# Antibody Fv substitutions against a diguanylate cyclase domain

The target is a diguanylate cyclase domain-containing protein from Rhodococcus.

Target sequence: MSSRPGVGDALVFLIVCPDTASVEEAITLATRITELQIGADSAGHELRFTASVGVAVAGPEETRETLIRRADAAMYHAKATGRGYAVAP

Starting Fv, with heavy (HC) and light (LC) chains each numbered sequentially: VH: QVQLVQSGAEVKKPGSSVKVSCRASGGIFSKYSFSWVRQAPGQGLEWMGGIDLVLDTTHYAQKFQGRVTITADASTSTAYMELSSLRSEDTAVYYCARANTLDPDGQIFPVEPFDYWGQGTLVTVSS VL: AIRMTQSPSSVSASVGDRVTITCRASQSINSNLAWYQQKPGKAPKLLIYSASTLQSGVPSRFSGSGSGTDFTLTISSLQPEDFATYYCQQYLFFPLTFGPGTKVDIK

Predicted structure:
């Protein structure tokens, strides 16, 4: 993590789910990630950051590449709107 | 027009359960999320949990985990909340509330404000 | 869970007055803040979402502002029908949480 507190640097995360059974856990994880707004660097200085998360659930016969691309689009949208996390349709 | 119609008031004994229904009309039921919010007499609003019918997911406030079950029946366009092991502190008006979790740009934001509310259901727990 | 506070807890004002209600979140919620109006014996009604966007059908005398942790609801010219309790609510994180409410009484 290279951002400093109070500057508004964004961290981005992608969560990809192999099926619908894991979606609730993915949303729980996305929520916990977006709640992390304060941390410390290796020197102990306070870091403030915004986390944005995109979540996607694999469709039938979906390739890894398209699944990751859908998660990335959801993450980008969450970041642009300040909504924390989003789930790809 | 969008309308959420809840089941009628209930009087319950401590230790029993209550199941409140919320029938939705004026939209495609499976495209929304439905939450339950309660309000004890003279008190504020408290979110209990909700069901997202787009994602088929359910989330509960930790305070109610293990006592509350939220379900939906698409064939009747009805959401349900069941609260078990009732105590006198559970005396409140219980509201269902709807949110549109699908963004115009096609992404799903599972946490959204409540655009429509039911009329509320008074549940009184007394011995 | 994100704690929400509101100030004042109550206010008495005259018709035509400007009323301002503040809401504070315990950590940044960006602009994911809604305001609700609740009249006695009625369900809450959404007034404002995204901190400043007026819900359809809500009178233009209502406005919202703020981002991050500090938010304001303003009624520019108080009307008799605005007697109600007003709640803020964050909708960024589960669990969804409400402020404790601000009661507005009209003199």
């Amino acid at each position: 993590m290279s951002s400093r507190p109070g500057v508004g640097d964004a961290l981005v995360f992608l969560i990809v789910c192999p099926d619908t059974a894991s979606v609730e856990e993915a949303i729980t994880l996305a929520t916990r990630i977006t709640e992390l707004q304060i941390g410390a660097d290796s020197a102990g200085h306070e870091l403030r950051f915004t986390a944005s998360v995109g979540v996607a659930v694999a469709g039938p016969e979906e390739t890894r590449e398209t699944l990751i691309r859908r998660a990335d689009a959801a993450m980008y949208h969450a970041k642009a709107t300040g909504r924390g996390y989003a789930v790809a349709p | 027009q969008v309308q959420l119609v809840q089941s009628g008031a209930e009087v319950k004994k401590p230790g029993s359960s209550v199941k409140v229904s919320c029938r939705a009309s004026g939209g495609i039921f499976s495209k929304y999320s439905f939450s339950w919010v309660r309000q004890a007499p003279g008190q504020g609003l408290e979110w209990m949990g909700g069901i997202d019918l787009v994602l088929d997911t359910t989330h509960y406030a930790q305070k109610f985990q293990g006592r509350v079950t939220i379900t939906a029946d698409a064939s009747t366009s009805t959401a349900y909340m069941e609260l078990s092991s009732l105590r006198s502190e559970d005396t409140a008006v219980y509201y269902c509330a709807r949110a549109n979790t699908l963004d115009p740009d096609g992404q799903i934001f599972p946490v959204e404000p409540f655009d429509y509310w039911g009329q509320g259901t008074l549940v009184t727990v007394s011995s | 869970a994100i704690r929400m506070t509101q100030s004042p807890s109550s206010v008495s004002a005259s018709v035509g007055d400007r009323v301002t209600i503040t809401c504070r979140a315990s950590q940044s919620i960006n602009s994911n803040l809604a305001w609700y109006q609740q009249k006695p014996g009625k369900a809450p009604k959404l007034l404002i979402y995204s901190a400043s966007t007026l819900q359809s059908g809500v009178p233009s005398r209502f406005s919202g502002s703020g981002s991050g942790t500090d938010f304001t609801l303003t009624i520019s010219s108080l009307q008799p029908e605005d007697f109600a309790t007003y709640y803020c609510q964050q909708y960024l994180f589960f669990p969804l949480t409400f402020g404790p409410g601000t009661k507005v009484d009209i003199k």

All structures and binding effects described here are computed predictions, not measurements.

## Round 1: HC F109I

Is the HC F109I variant predicted to bind more tightly than the starting design?

Prediction: No, far less tightly. In CDR-H3, HC F109 rests against target H77, R83 and A86. With isoleucine, the complex cannot be modelled reliably, suggesting that a smaller, branched side chain cannot replace the flat ring. The start remains the template, meaning the best design so far.

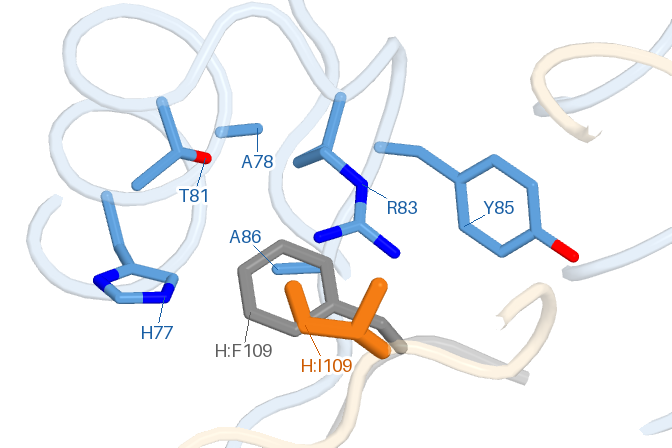
HC F109I, with the old side chain in gray, the new one in orange and target residues, including H77, R83 and A86, in blue. Only one of the repeated predictions is pictured each time, with dashes for its possible hydrogen bonds; a bond that most other predictions lack is treated as absent in the text.

## Round 2: HC I108L

Is HC I108L a neutral change for predicted binding?

Prediction: No, it is highly detrimental. HC I108 in CDR-H3 lies against V87 on a target strand, and their backbones share a hydrogen bond. Leucine yields no dependable binding arrangement, perhaps because it lacks the beta branching that favors an extended backbone. The template keeps isoleucine.

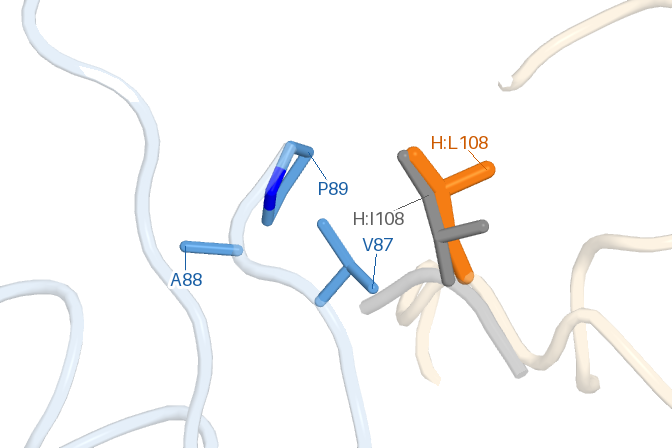
HC I108L beside target V87, A88 and P89.

## Round 3: HC T58Y

Is the HC T58Y variant expected to bind more tightly or more loosely than the template?

Prediction: Neither; it binds about as well. This CDR-H2 position hydrogen-bonds to target E24 through its backbone, which tyrosine does just as threonine did. The template is unchanged.

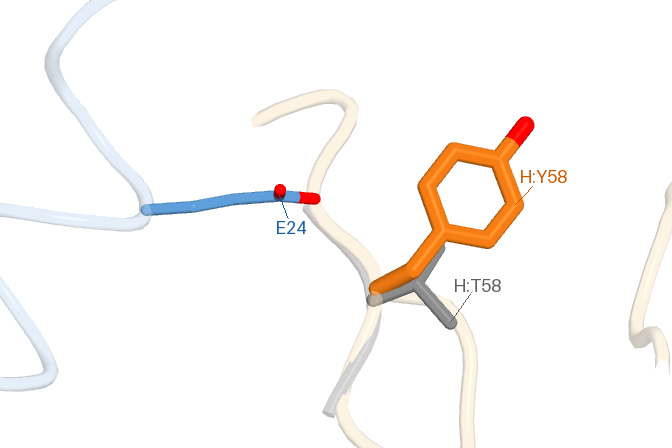
HC T58Y beside target E24.

## Round 4: HC T58V

Is HC T58V likely to strengthen modelled binding?

Prediction: No, it is probably neutral. Valine replaces threonine's hydroxyl with a methyl group, and the backbone bond to target E24 persists. The hydroxyl therefore seems dispensable, though the template retains threonine.

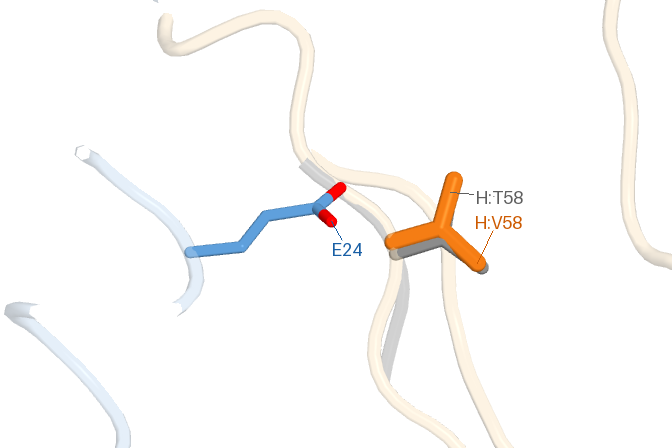
HC T58V near target E24.

## Round 5: HC P110R

Is the HC P110R variant predicted to bind less or more avidly than the template?

Prediction: Far less avidly. HC P110 in CDR-H3 nestles against target Y85 and V87, whereas the arginine variant cannot be placed with confidence. A long, charged side chain probably suits this largely nonpolar patch poorly, and the loop may also need proline's rigidity. Proline stays.

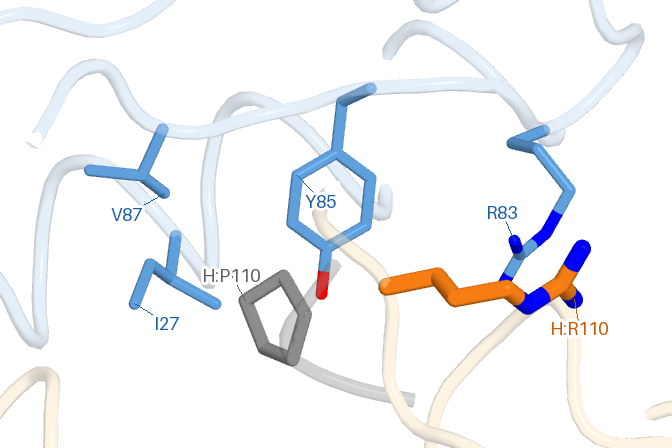
HC P110R laid onto the template's pose, with target I27, R83, Y85 and V87.

## Round 6: LC S28T

How is computed binding affected by LC S28T?

Prediction: It isn't, really. In CDR-L1, threonine preserves serine's backbone hydrogen bond to target Q37 and also leans against that residue. The added contact apparently counts for little, and the substitution is not carried forward.

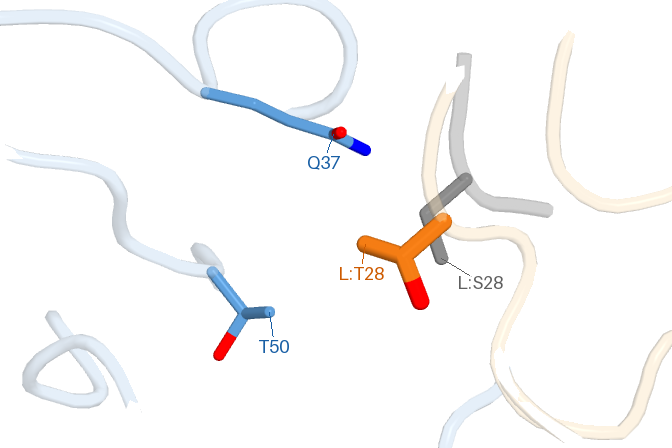
LC S28T with target Q37 and T50.

## Round 7: LC S28R

Is the LC S28R variant expected to bind more tightly than the template?

Prediction: Yes, more tightly. Arginine keeps the backbone bond to target Q37, lies against that residue and adds a hydrogen bond to the backbone of target F49. Since threonine also touches Q37 without benefit, the longer reach to F49 is the likelier explanation. It seems to outweigh any repulsion from the nearby positive charge of target R48. LC R28 joins the template.

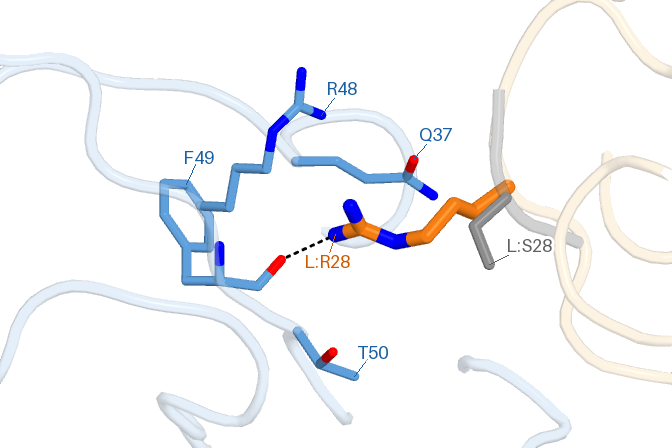
LC S28R with target Q37, R48, F49 and T50.

## Round 8: HC F109Y

Is HC F109Y neutral as far as predicted binding goes?

Prediction: No, it is highly beneficial. Tyrosine stays against target R83 and A86 but gives up H77. Elsewhere, HC D103 forms a salt bridge with target R83, and HC I108 reaches target P89. The new hydroxyl shows no hydrogen bond to the target, so the gain may come indirectly from how CDR-H3 settles. HC Y109 enters the template.

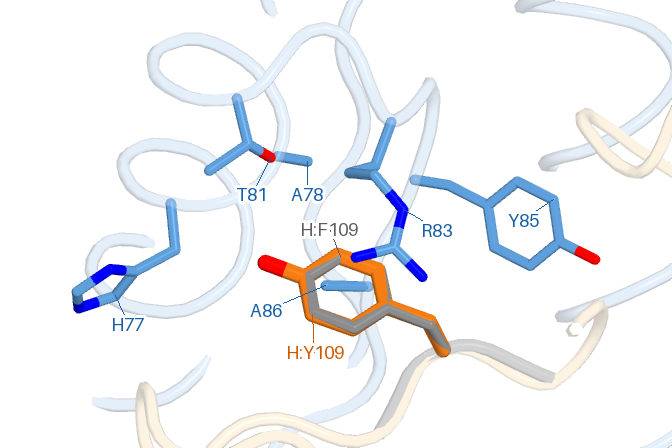
HC F109Y among target H77, T81, R83 and A86.

## Round 9: HC Y109Q

Is the HC Y109Q variant modelled as binding more tightly or more loosely than the template?

Prediction: Much more loosely. Glutamine still touches target R83 and gains a hydrogen bond to target H77, but it loses target A86. The salt bridge from HC D103 also disappears. New polar contacts, including one from the LC Y91 backbone to target R83, apparently cannot make up for the aromatic ring. Tyrosine stays.

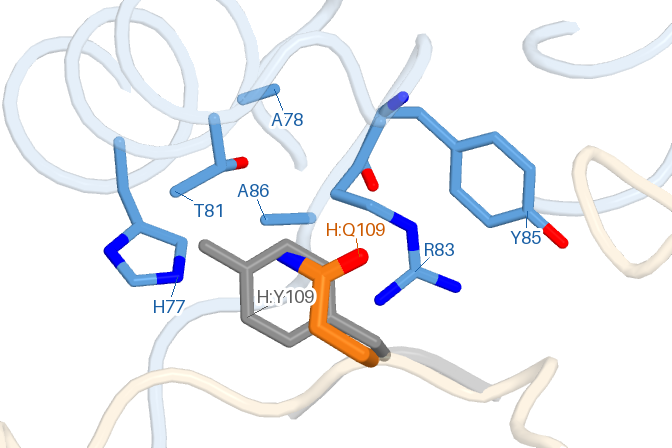
HC Y109Q near target H77, R83 and A86.

## Round 10: LC F93Y

Is LC F93Y likely to strengthen predicted binding?

Prediction: No, it is probably neutral. At this CDR-L3 position, either ring sits on T31, T34 and E35 of a target helix. LC L92 gains contact with target T34 and LC Q27 with target Q37, but the added hydroxyl finds no bonding partner on the target. The template is unchanged.

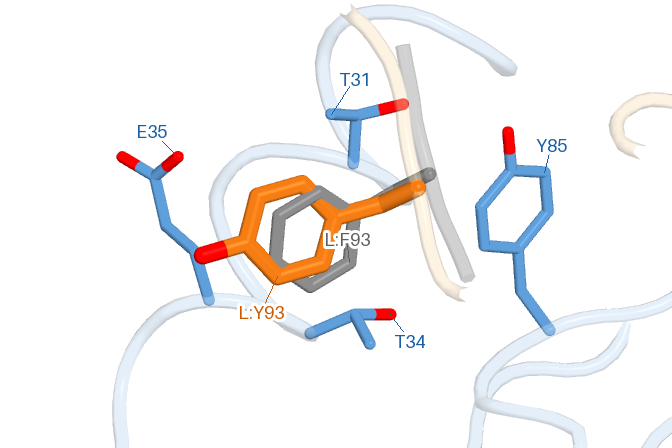
LC F93Y with target T31, T34, E35 and Y85.

## Round 11: HC Y109W

Is the HC Y109W variant expected to bind less or more avidly than the template?

Prediction: Far less avidly. Tryptophan touches more of the target, adding H77, A78 and T81 to R83 and A86. However, HC D103 loses its salt bridge, and HC D105 and Q107 no longer rest on target H77. The larger ring may be crowding its neighbors in the loop. The template keeps tyrosine.

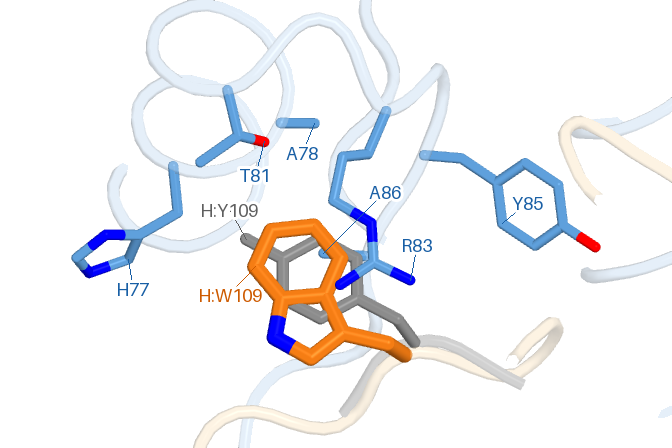
HC Y109W among target H77, A78, T81, R83 and A86.

## Round 12: HC I108V

How does HC I108V affect modelled binding?

Prediction: Hardly at all. The shorter valine loses target P89 but retains both the packing and the backbone bond with target V87. Valine is beta-branched like isoleucine and unlike leucine, which supports the idea that branching matters more than size here. The template retains isoleucine.

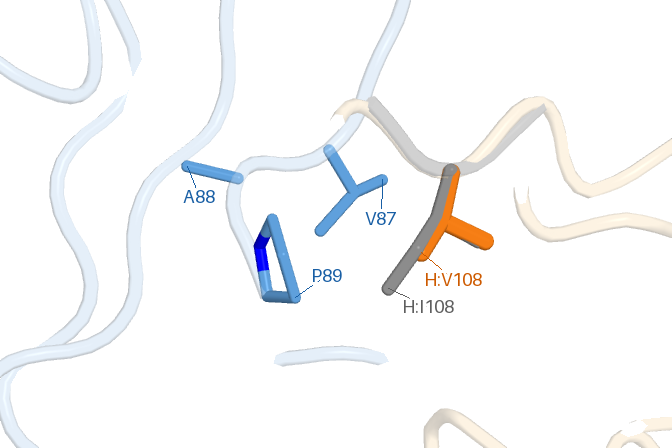
HC I108V beside target V87, A88 and P89.

## Round 13: LC F93I

Is the LC F93I variant predicted to bind more tightly than the template?

Prediction: Yes, more tightly. Isoleucine covers the same target residues as phenylalanine: T31, T34 and E35. The LC A1 backbone gains a hydrogen bond to target E35, and LC L92 meets target T34, although that contact also appears with the neutral tyrosine. A compact nonpolar side chain may fit the helix more snugly. LC I93 is carried forward.

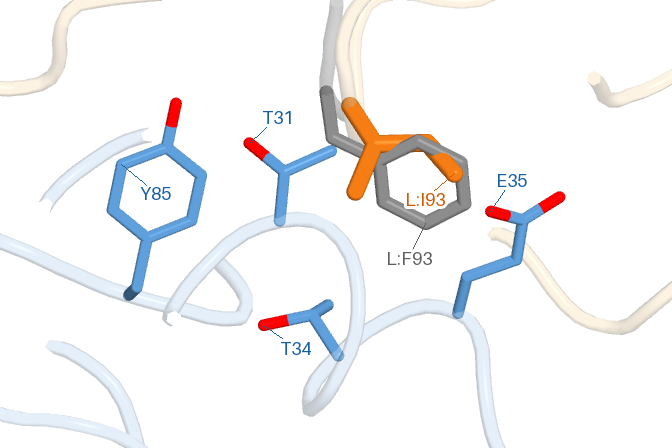
LC F93I beside target T31, T34 and E35.

## Round 14: LC I93E

Is LC I93E a neutral change for computed binding?

Prediction: No, it is strongly detrimental. Glutamate loses target T34 and brings a negative charge close to target E35, which probably repels it. The hydrogen bonds from LC A1 and Q27 to that residue vanish, as does the contact between LC L92 and target T34. Isoleucine stays.

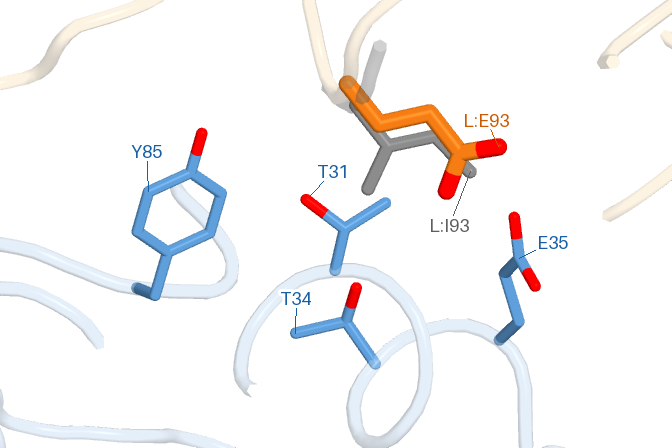
LC I93E near target T31, T34 and E35.

## Round 15: LC I93H

Is the LC I93H variant expected to bind more tightly or more loosely than the template?

Prediction: More loosely. Histidine keeps target T31 and E35 but trades T34 for Y85. LC L92 also leaves target T34, and LC Q27 loses its bond to the target E35 backbone. The polar ring seems a poorer match for the helix, though it avoids glutamate's charge conflict. The template is unchanged.

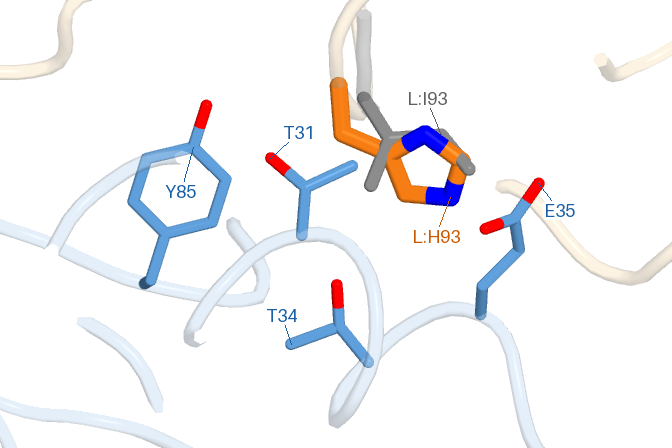
LC I93H with target T31, T34, E35 and Y85.

## Round 16: LC F94W

Is LC F94W likely to strengthen modelled binding?

Prediction: No, it probably weakens it. Both rings at this CDR-L3 position lie against target I27, but with tryptophan, HC T57 loses touch with target V23. The extra bulk may nudge CDR-H2, though the contacts explain little here. Phenylalanine stays.

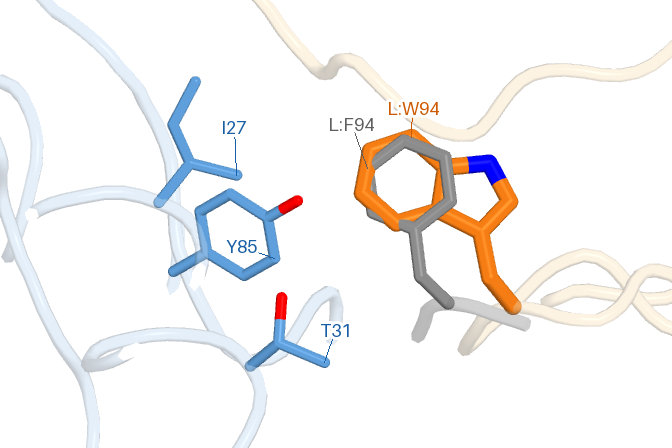
LC F94W near target I27, T31 and Y85.

## The design with LC S28R, HC F109Y and LC F93I

The best design overall carries these three substitutions. It is predicted to bind far better than the start, with a confidently modelled interface.

Final sequence: VH: QVQLVQSGAEVKKPGSSVKVSCRASGGIFSKYSFSWVRQAPGQGLEWMGGIDLVLDTTHYAQKFQGRVTITADASTSTAYMELSSLRSEDTAVYYCARANTLDPDGQIYPVEPFDYWGQGTLVTVSS VL: AIRMTQSPSSVSASVGDRVTITCRASQRINSNLAWYQQKPGKAPKLLIYSASTLQSGVPSRFSGSGSGTDFTLTISSLQPEDFATYYCQQYLIFPLTFGPGTKVDIK

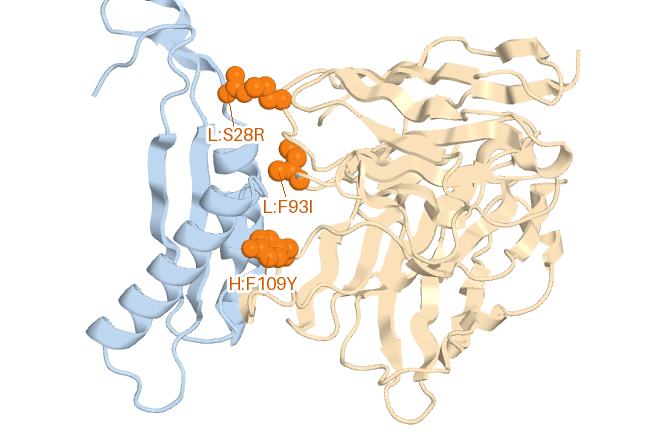
The whole final complex, with the target in pale blue, the binder in pale orange and the side chains of HC Y109, LC R28 and LC I93 as orange spheres.

## What this target wants from a binder

The predictions favor a CDR-H3 that fits closely around target R83 and the Y85–V87 strand. That means a beta-branched isoleucine or valine at HC 108, tyrosine at HC 109 and proline at HC 110. Target R83 also forms a salt bridge with HC E112, a position not varied here. The bridge from HC D103 is absent in the final model, so it may not be essential.

On the light chain, the predictions favor arginine at LC 28, long enough to reach the target F49 backbone. Along the target helix they prefer nonpolar side chains of moderate size, with isoleucine at LC 93 and phenylalanine at LC 94. HC 58 makes its contact through the backbone and tolerates both tyrosine and valine.

They argue against leucine at HC 108, arginine at HC 110, isoleucine or glutamine at HC 109, and glutamate or histidine at LC 93. Extra bulk is no shortcut either: tryptophan weakens predicted binding at both HC 109 and LC 94, even where it touches more of the target.